A glutamate on one of the target's helices lay at the heart of this site, within reach of every CDR loop of the starting nanobody. The target was a DUF3387 domain-containing protein from Actinomycetes. All structures and binding effects described here were computed, not measured.

Target sequence: TLGSAPIKWKPTTHRTSGPNEGGGSAGLERPRLDALTPAWMEEAAAPSKAELAIEGLRTDLLKEATRVTGGNEIRRAQFSERINAVMAKYTNQQLTAAEVIAELVEMAKEVVAEADRGRRFTPPLHDDELMFYDVVAQNEAALDVMGDDVLAQIARDLVATMRRDIKTDWTVREDVKAKLRASIKRLLRKYGYPPDQQPEAIVEVMRQMEAVAPRMAEGQ

Starting nanobody: EVQLVESGGGLVQPGGSLRLSCAASGFTGSIYIMGWFRQAPGQEREFVALIDDSGSLIDYSDSAKGRFTISRDNAKNTVYLQMNSLKPEDTGVYFCAASTILLSRGGARRKRYWGQGTQVTVSS

The predicted pose of the binder on its target:
Amino acid sequence: TLGSAPIKWKPTTHRTSGPNEGGGSAGLERPRLDALTPAWMEEAAAPSKAELAIEGLRTDLLKEATRVTGGNEIRRAQFSERINAVMAKYTNQQLTAAEVIAELVEMAKEVVAEADRGRRFTPPLHDDELMFYDVVAQNEAALDVMGDDVLAQIARDLVATMRRDIKTDWTVREDVKAKLRASIKRLLRKYGYPPDQQPEAIVEVMRQMEAVAPRMAEGQ
Amino acid sequence: EVQLVESGGGLVQPGGSLRLSCAASGFTGSIYIMGWFRQAPGQEREFVALIDDSGSLIDYSDSAKGRFTISRDNAKNTVYLQMNSLKPEDTGVYFCAASTILLSRGGARRKRYWGQGTQVTVSS
């Protein structure tokens, strides 16, 4: 609750040997999330340093995940839930400090990469499009059949459909929902989305549209 | 351990009704989507109905519209299928389906889980 105000995390360029941390001259320096090395991980796992390192990582990850996921509430919740699950295993002594640090460092790599994830597509996916890409690409069978490029195009077309067709009150108007469902079905069929997966994908797409439509109406 | 347990199947005459239930246990988070598929002998499993966790997003196959009603009770993690005006063509094994998101290093993946099925037979 106290950390609700966003603080932007910026990568540092370097850590020196034996840097200060926490007001002492002999503490373990907390590196930026993009600079976590195996050597740092081994040092951070030492019994005298592990609790502080883990709490620092947890805090930095939560702040950065919130910033980079922006309006993608599903993606932000996924990061938050993964962080909390690792911390619960640590608290319950199911994971050692070294194992927790390793898990948090792997998540840090994903969080750092999240800001640029859409740029790996040609043409790049905007954040709204990436949200729908995440929905349609979560199906492994669809990925195998269609590939990332076709799924990305589906996501672009879904955003265009949403911006064209979403109206005030659509979530309580059955006629609007039926027409939107039909448009999504036609789009999935156009691109060859696996027929046995289409019913579930339609529901998932509509669910994501309900989650983001108010934000998009505010002039994103 | 994840389990989906169906009940409510049976033998019924044409025009009759059945209510199927499916209780989910062992899930560690919200179940995004629950629903029903069916399989007649020699046929592929086909979609019948799906409902999301809010209860507001519902979809039916053409054959189910107007005759079947899906609902869910999130406190019990249970999905129901009220089947009315049953026809011999509705005969088959009805499978509960539940979809959730699995968290992994590669991000989130949707995973569909299946129950063991319950037999519905409609014959005179």
């Amino acid at each position: 609750t106290l950390g609700s105000a966003p603080i932007k995390w910026k990568p540092t360029t370097h850590r020196t040997s034996g840097p200060n941390e926490g007001g002492g001259s002999a503490g373990l320096e907390r590196p930026r999330l993009d600079a976590l090395t195996p050597a740092w991980m081994e040092e951070a796992a030492a019994p005298s340093k592990a609790e502080l390192a883990i709490e620092g990582l947890r805090t930095d990850l939560l702040k950065e995940a919130t910033r980079v996921t922006g309006g993608n509430e599903i993606r932000r919740a996924q990061f938050s839930e993964r962080i909390n699950a690792v911390m619960a295993k640590y608290t319950n002594q199911q994971l050692t400090a070294a194992e927790v640090i390793a898990e948090l460092v792997e998540m840090a790599k994903e969080v750092v990469a999240e800001a640029d994830r859409g740029r790996r597509f040609t043409p790049p996916l905007h954040d709204d499009e990436l949200m729908f890409y995440d929905v349609v690409a979560q199906n492994e069978a669809a990925l195998d059949v269609m590939g990332d490029d076709v799924l990305a195009q589906i996501a672009r077309d879904l955003v265009a459909t949403m911006r064209r067709d979403i109206k005030t009150d659509w979530t309580v108007r059955e006629d609007v929902k039926a027409k939107l469902r039909a448009s999504i079905k036609r789009l999935l069929r156009k691109y060859g989305y696996p027929p046995d997966q289409q019913p579930e994908a339609i529901v998932e797409v509509m669910r994501q549209m309900e989650a983001v439509a108010p934000r998009m109406a505010e002039g994103q | 351990e994840v389990q989906l347990v169906e009940s409510g199947g049976g033998l019924v005459q044409p025009g009759g009704s059945l209510r199927l239930s499916c209780a989910a246990s062992g899930f560690t988070g919200s179940i995004y989507i629950m629903g029903w598929f069916r399989q007649a002998p020699g046929q592929e499993r086909e979609f019948v109905a799906l409902i999301d966790d809010s209860g507001s997003l519902i979809d039916y196959s053409d054959s189910a519209k107007g005759r079947f009603t899906i609902s869910r009770d999130n406190a019990k993690n249970t999905v129901y299928l009220q089947m009315n005006s049953l026809k011999p063509e509705d005969t088959g094994v009805y499978f509960c389906a539940a979809s959730t998101i699995l968290l992994s290093r590669g991000g989130a993946r949707r995973k569909r889980y299946w129950g063991q099925g319950t037999q519905v037979t409609v014959s005179s």

That glutamate was the target's E200. The binder's I33 and L50 packed against it, S99 hydrogen-bonded to it, and R110 and R112 formed salt bridges with it. Nearby, the binder's D52 and D53 paired with target R207. Each step made one or more changes to the running best, initially this nanobody.

The first change, L103Q in CDR3, was expected to weaken binding. The leucine had rested against target E81 and R82, whose charged tips sit on hydrocarbon stems. The variant could not be placed reliably, but a polar amide probably covered those stems less well. The starting design remained the running best.

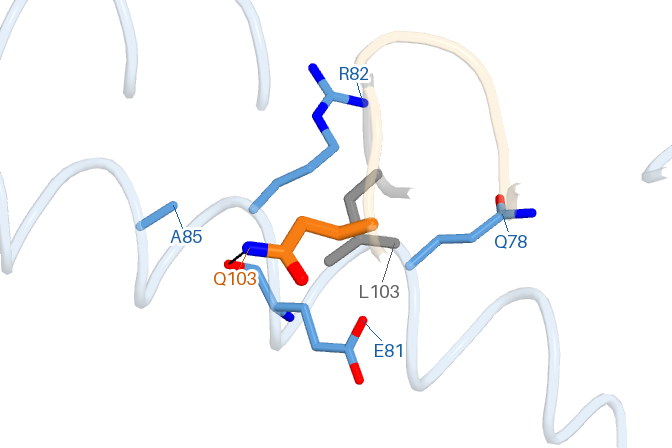
L103Q, with the old side chain in gray, the new one in orange, and target Q78, E81, R82 and A85 in blue. Here and below, any dashes link polar atoms that lie close in one sampled model; the text follows the consensus of the predictions, so the two can differ.

Relative to the running best, I101Y with R112K, both in CDR3, weakened the predicted association. I101 had only grazed target Q138, whereas R112 had packed and paired with E200. Lysine keeps arginine's charge but lacks its broad hydrogen-bonding group. With no dependable structure and the changes made together, neither could be blamed alone, and both were dropped.

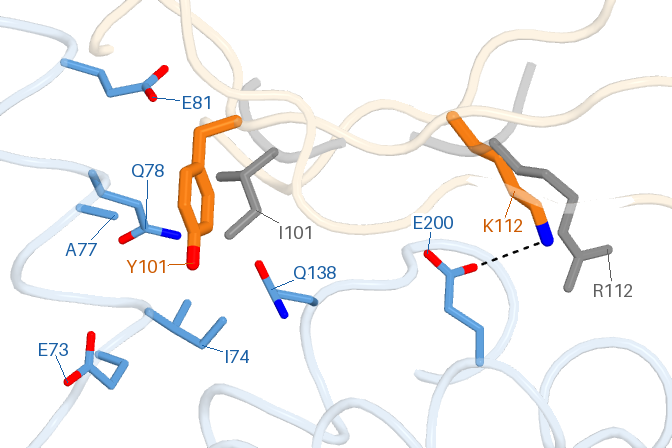
I101Y and R112K, shown with target residues including I74, Q78, Q138 and E200.

Of the running best and the L103F variant, the better predicted binder was the variant, by a wide margin. Where leucine had touched target E81 and R82, phenylalanine lay against A77, Q78 and E81. A flat, rigid ring plausibly suited the helical surface beside the small alanine. L103F was carried forward.

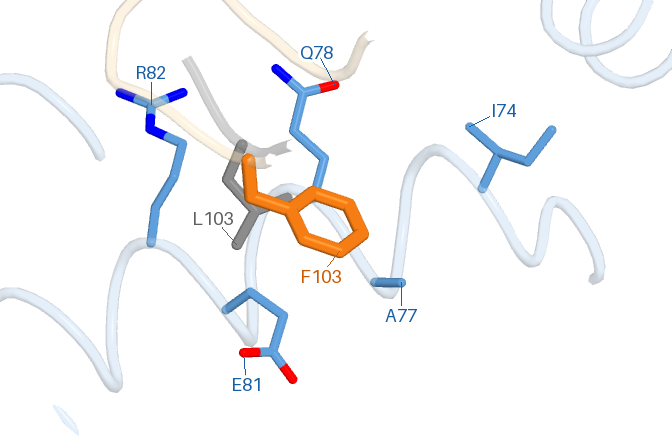
L103F beside target I74, A77, Q78, E81 and R82.

For L57D in CDR2 with R112K, the computed outcome was strongly negative. L57 had packed against target M206, R207 and E210, while R112 held E200 and the backbone of D196. No trustworthy model emerged. Aspartate may have sacrificed hydrophobic contact and been repelled by E210, though the lysine could also have contributed. Neither change was kept.

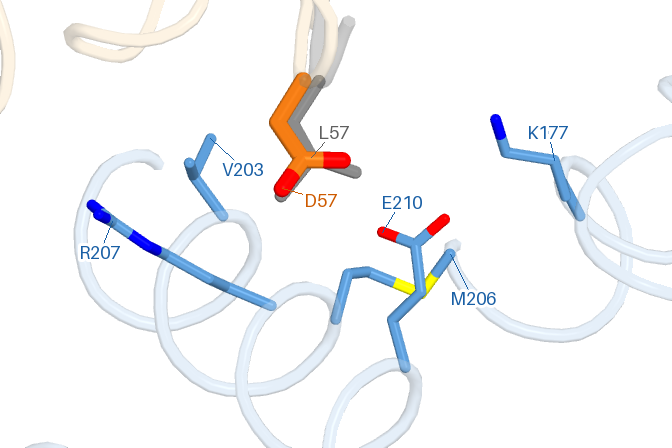
L57D among target K177, V203, M206, R207 and E210.

A108G in CDR3 seemed to diminish predicted affinity and was set aside. Alanine and glycine alike only brushed target Q78 and Q138, so the contacts did not explain the loss. One possibility was that glycine loosened the loop, making it costlier to hold in its bound shape.

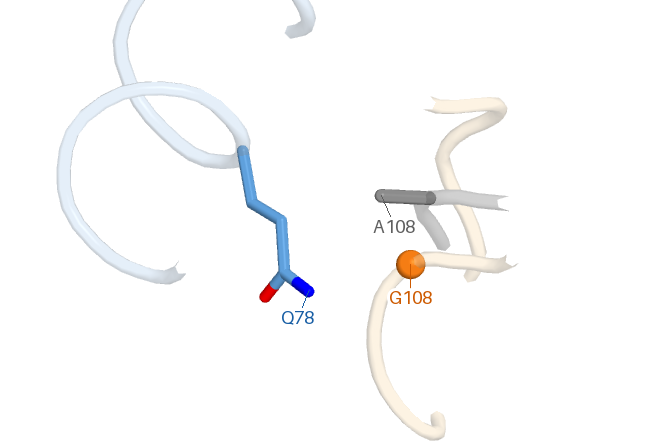
A108G near target Q78.

Under F103Y with R110A, the modelled interface became much weaker. R110 had packed against target Q138, E200 and E204, with a hydrogen bond to Q197 and a salt bridge to E204. Alanine could hardly replace that network, while tyrosine added a hydroxyl to the ring at 103. The variant's placement was uncertain and the two effects could not be separated here. The running best stood.

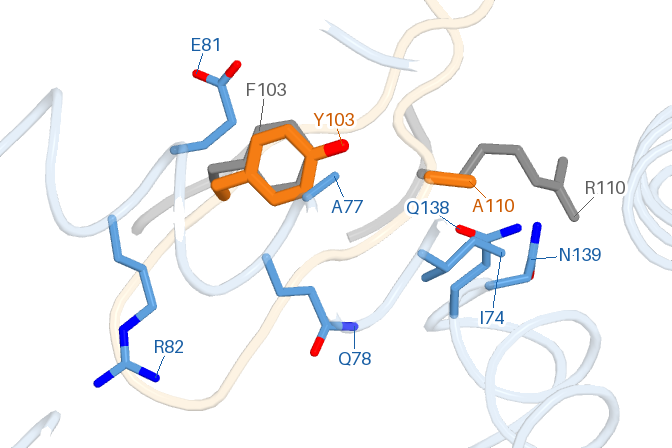
F103Y and R110A, with target residues including A77, Q78, E81 and Q138.

F103M was expected to weaken binding greatly. Methionine is hydrophobic, but also slender and flexible, and it probably could not reproduce the ring's fit against target A77, Q78 and E81. Although no reliable structure was obtained, the result suggested that shape mattered here as well as hydrophobicity. Phenylalanine stayed.

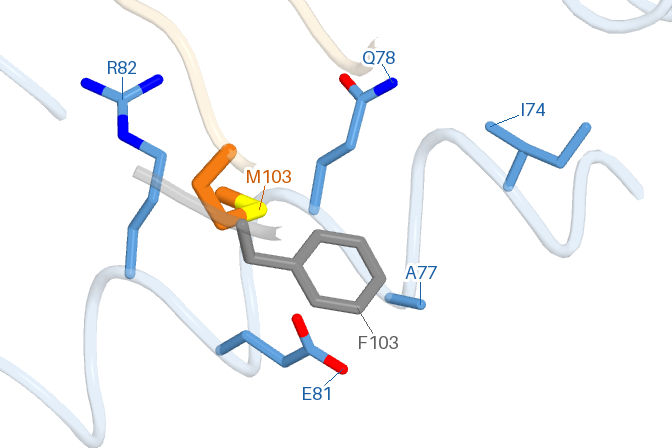
F103M beside target I74, A77, Q78, E81 and R82.

Relative to the running best, F103G with R110S sharply weakened the predicted association. Glycine scarcely reached the helix that the ring had covered, and serine kept only the packing against target Q138, giving up Q197, E200 and E204. Elsewhere, binder I101 settled against target A77, and binder R112 lost its hydrogen bond to the D196 backbone. Both truncations removed contact, and both were discarded.

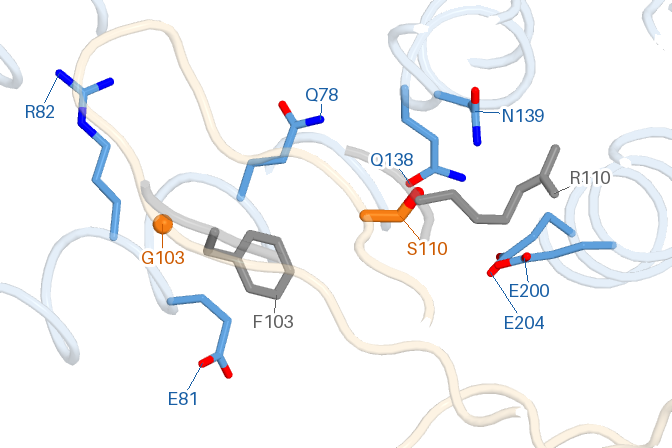
F103G and R110S, with target residues including Q78, E81, Q138, E200 and E204.

Between the running best and the R110N variant, the prediction heavily favored the running best, which was retained. This step isolated position 110. The variant's binding geometry was unresolved, but asparagine, short and neutral, presumably could neither span the gap between target Q138 and E204 nor complement the acidic surface.

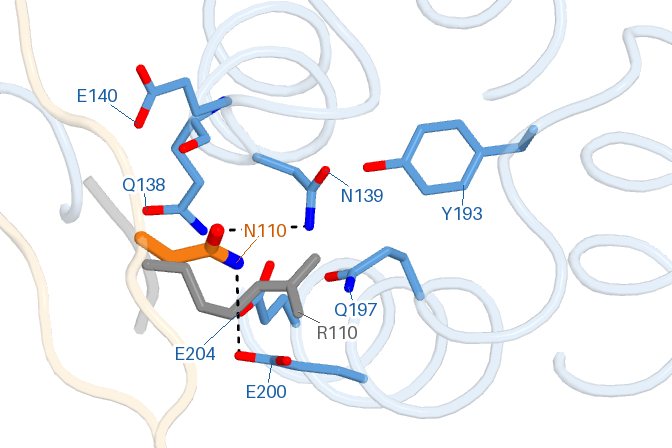
R110N near target residues including Q138, Q197, E200 and E204.

For D59E in CDR2, the computed outcome was about flat. Glutamate preserved aspartate's packing and salt bridge with target R181, and also reached I202 and V203. However, hydrogen bonds from binder I58 to target R181 and from binder R112 to target D196 disappeared. Gains and losses may have cancelled, and the change was not adopted.

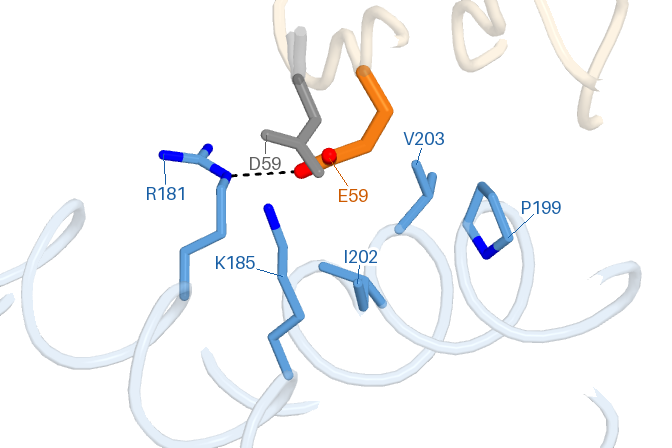
D59E among target R181, K185, P199, I202 and V203.

R110S alone appeared to diminish predicted affinity severely, and was not kept. It gave no dependable structure, but showed that serine was costly even with F103 in place. As with asparagine, a small polar group was apparently no substitute for arginine's long reach toward target E200 and E204.

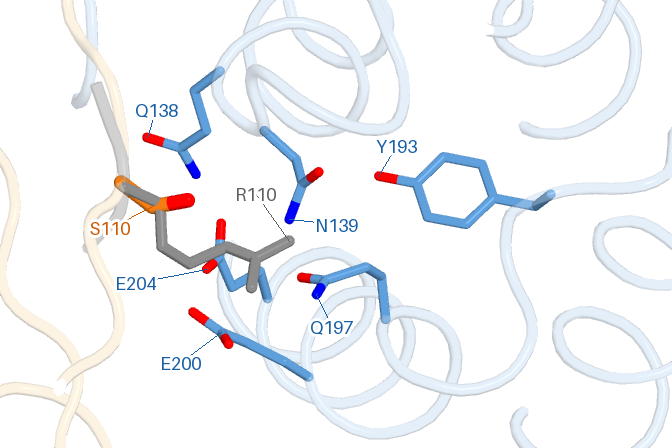
R110S near target Q138, N139, Y193, Q197, E200 and E204.

Under D59K with S99R, the predicted interface became far weaker. D59 had formed a salt bridge with target R181, so lysine risked turning attraction into repulsion. S99, in CDR3, had hydrogen-bonded to target E200, where arginine offered a suitable charge but perhaps too much bulk. Without a settled model or separate variants, both explanations stayed tentative. The pair was dropped.

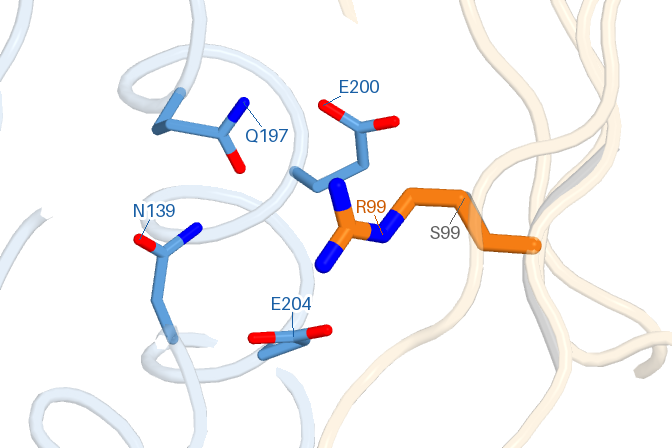
S99R, laid onto the earlier design's pose, with target N139, Q197, E200 and E204.

Y32R in CDR1 was expected to improve binding. Tyrosine had packed against and hydrogen-bonded to target E204, whereas arginine formed salt bridges with both E204 and E73. It also lay against target R207, a like charge whose repulsion the bridges apparently outweighed. Meanwhile, binder R110 gave up its bonds to Q197 and E204 and gained a hydrogen bond to Q138, illustrating how one change can rearrange neighboring contacts. Y32R joined L103F in the running best.

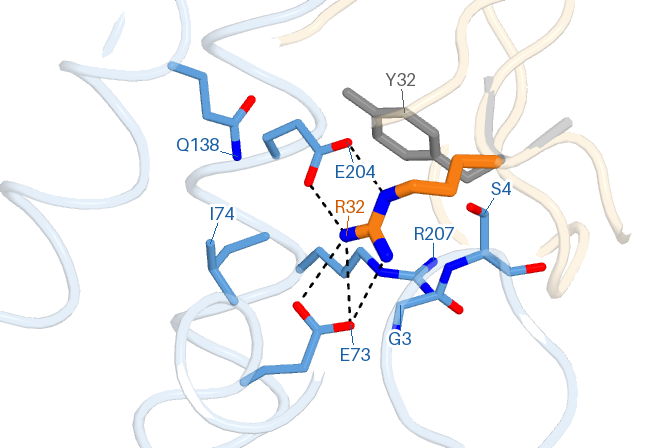
Y32R, with target residues including E73, Q138, E204 and R207.

Relative to the running best, D59Y with F103Y strengthened the predicted association. Y59 lost the salt bridge to target R181 but still packed against that residue, and extended over the hydrophobic P199, I202 and V203. Y103 kept phenylalanine's contacts with A77, Q78 and E81. Binder R112 also gained a salt bridge to target D196 and packing against E200. The broader coverage at 59 offered a plausible explanation, although neither change was tested alone. Both were carried forward.

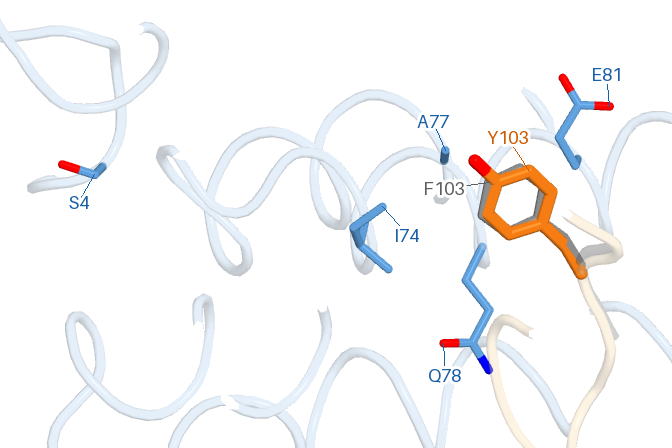
F103Y beside target S4, I74, A77, Q78 and E81.

Of the running best and a variant carrying R32Y and R110L, the better predicted binder was the running best. The restored tyrosine lost the salt bridges to target E73 and E204, and only skimmed E204 and R207. Leucine retained R110's packing against Q138 and E200 and its backbone hydrogen bond with Q138, but lost the other hydrogen bond to that residue. Binder R112 lost its salt bridge to D196, while binder D52 gained packing against R207. The missing charge pairs probably mattered, but each change's share was unknown. Neither was kept.

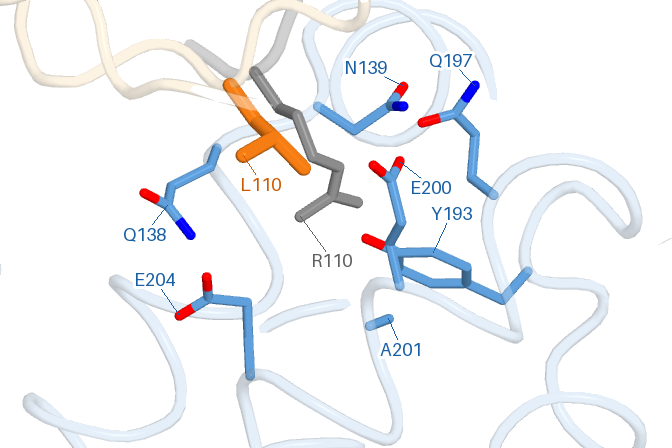
R110L near target residues including Q138, Q197, E200 and E204.

The best design overall carried Y32R, D59Y and L103Y. It had a confidently modelled interface and was predicted to bind far better than the start.

Final nanobody: EVQLVESGGGLVQPGGSLRLSCAASGFTGSIRIMGWFRQAPGQEREFVALIDDSGSLIYYSDSAKGRFTISRDNAKNTVYLQMNSLKPEDTGVYFCAASTILYSRGGARRKRYWGQGTQVTVSS

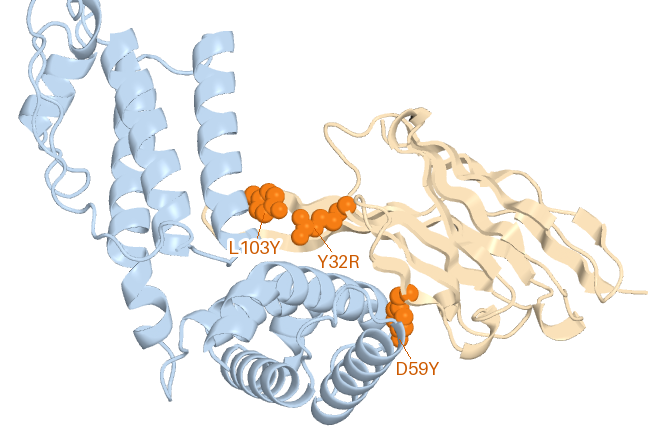
The final complex, with the target in pale blue, the binder in pale orange, and the side chains from Y32R, D59Y and L103Y as orange spheres.

The predictions favored a binder that met this target's acidic center with long, positive side chains and covered the flanking helical surfaces with rings. That meant arginine at binder position 32 for target E73 and E204, arginine at 110 for Q138 and E200, and phenylalanine or tyrosine at 103 against A77, Q78 and E81. Evidence from paired changes also pointed to tyrosine at 59 over the hydrophobic patch beside R181, leucine at 57 against M206, and arginine at 112 for D196 and E200. The binder's I33, F47 and L50 supplied packing around target P199 and V203, and its D52 and D53 paired with R207, though none of these was varied.

The predictions disfavored short side chains at 110, glutamine or methionine at 103, and glycine at 108. Less certainly, because they appeared only in pairs, they also argued against glycine at 103, tyrosine at 101, arginine at 99, lysine at 112, and charges that matched the facing target residue, namely aspartate at 57 and lysine at 59.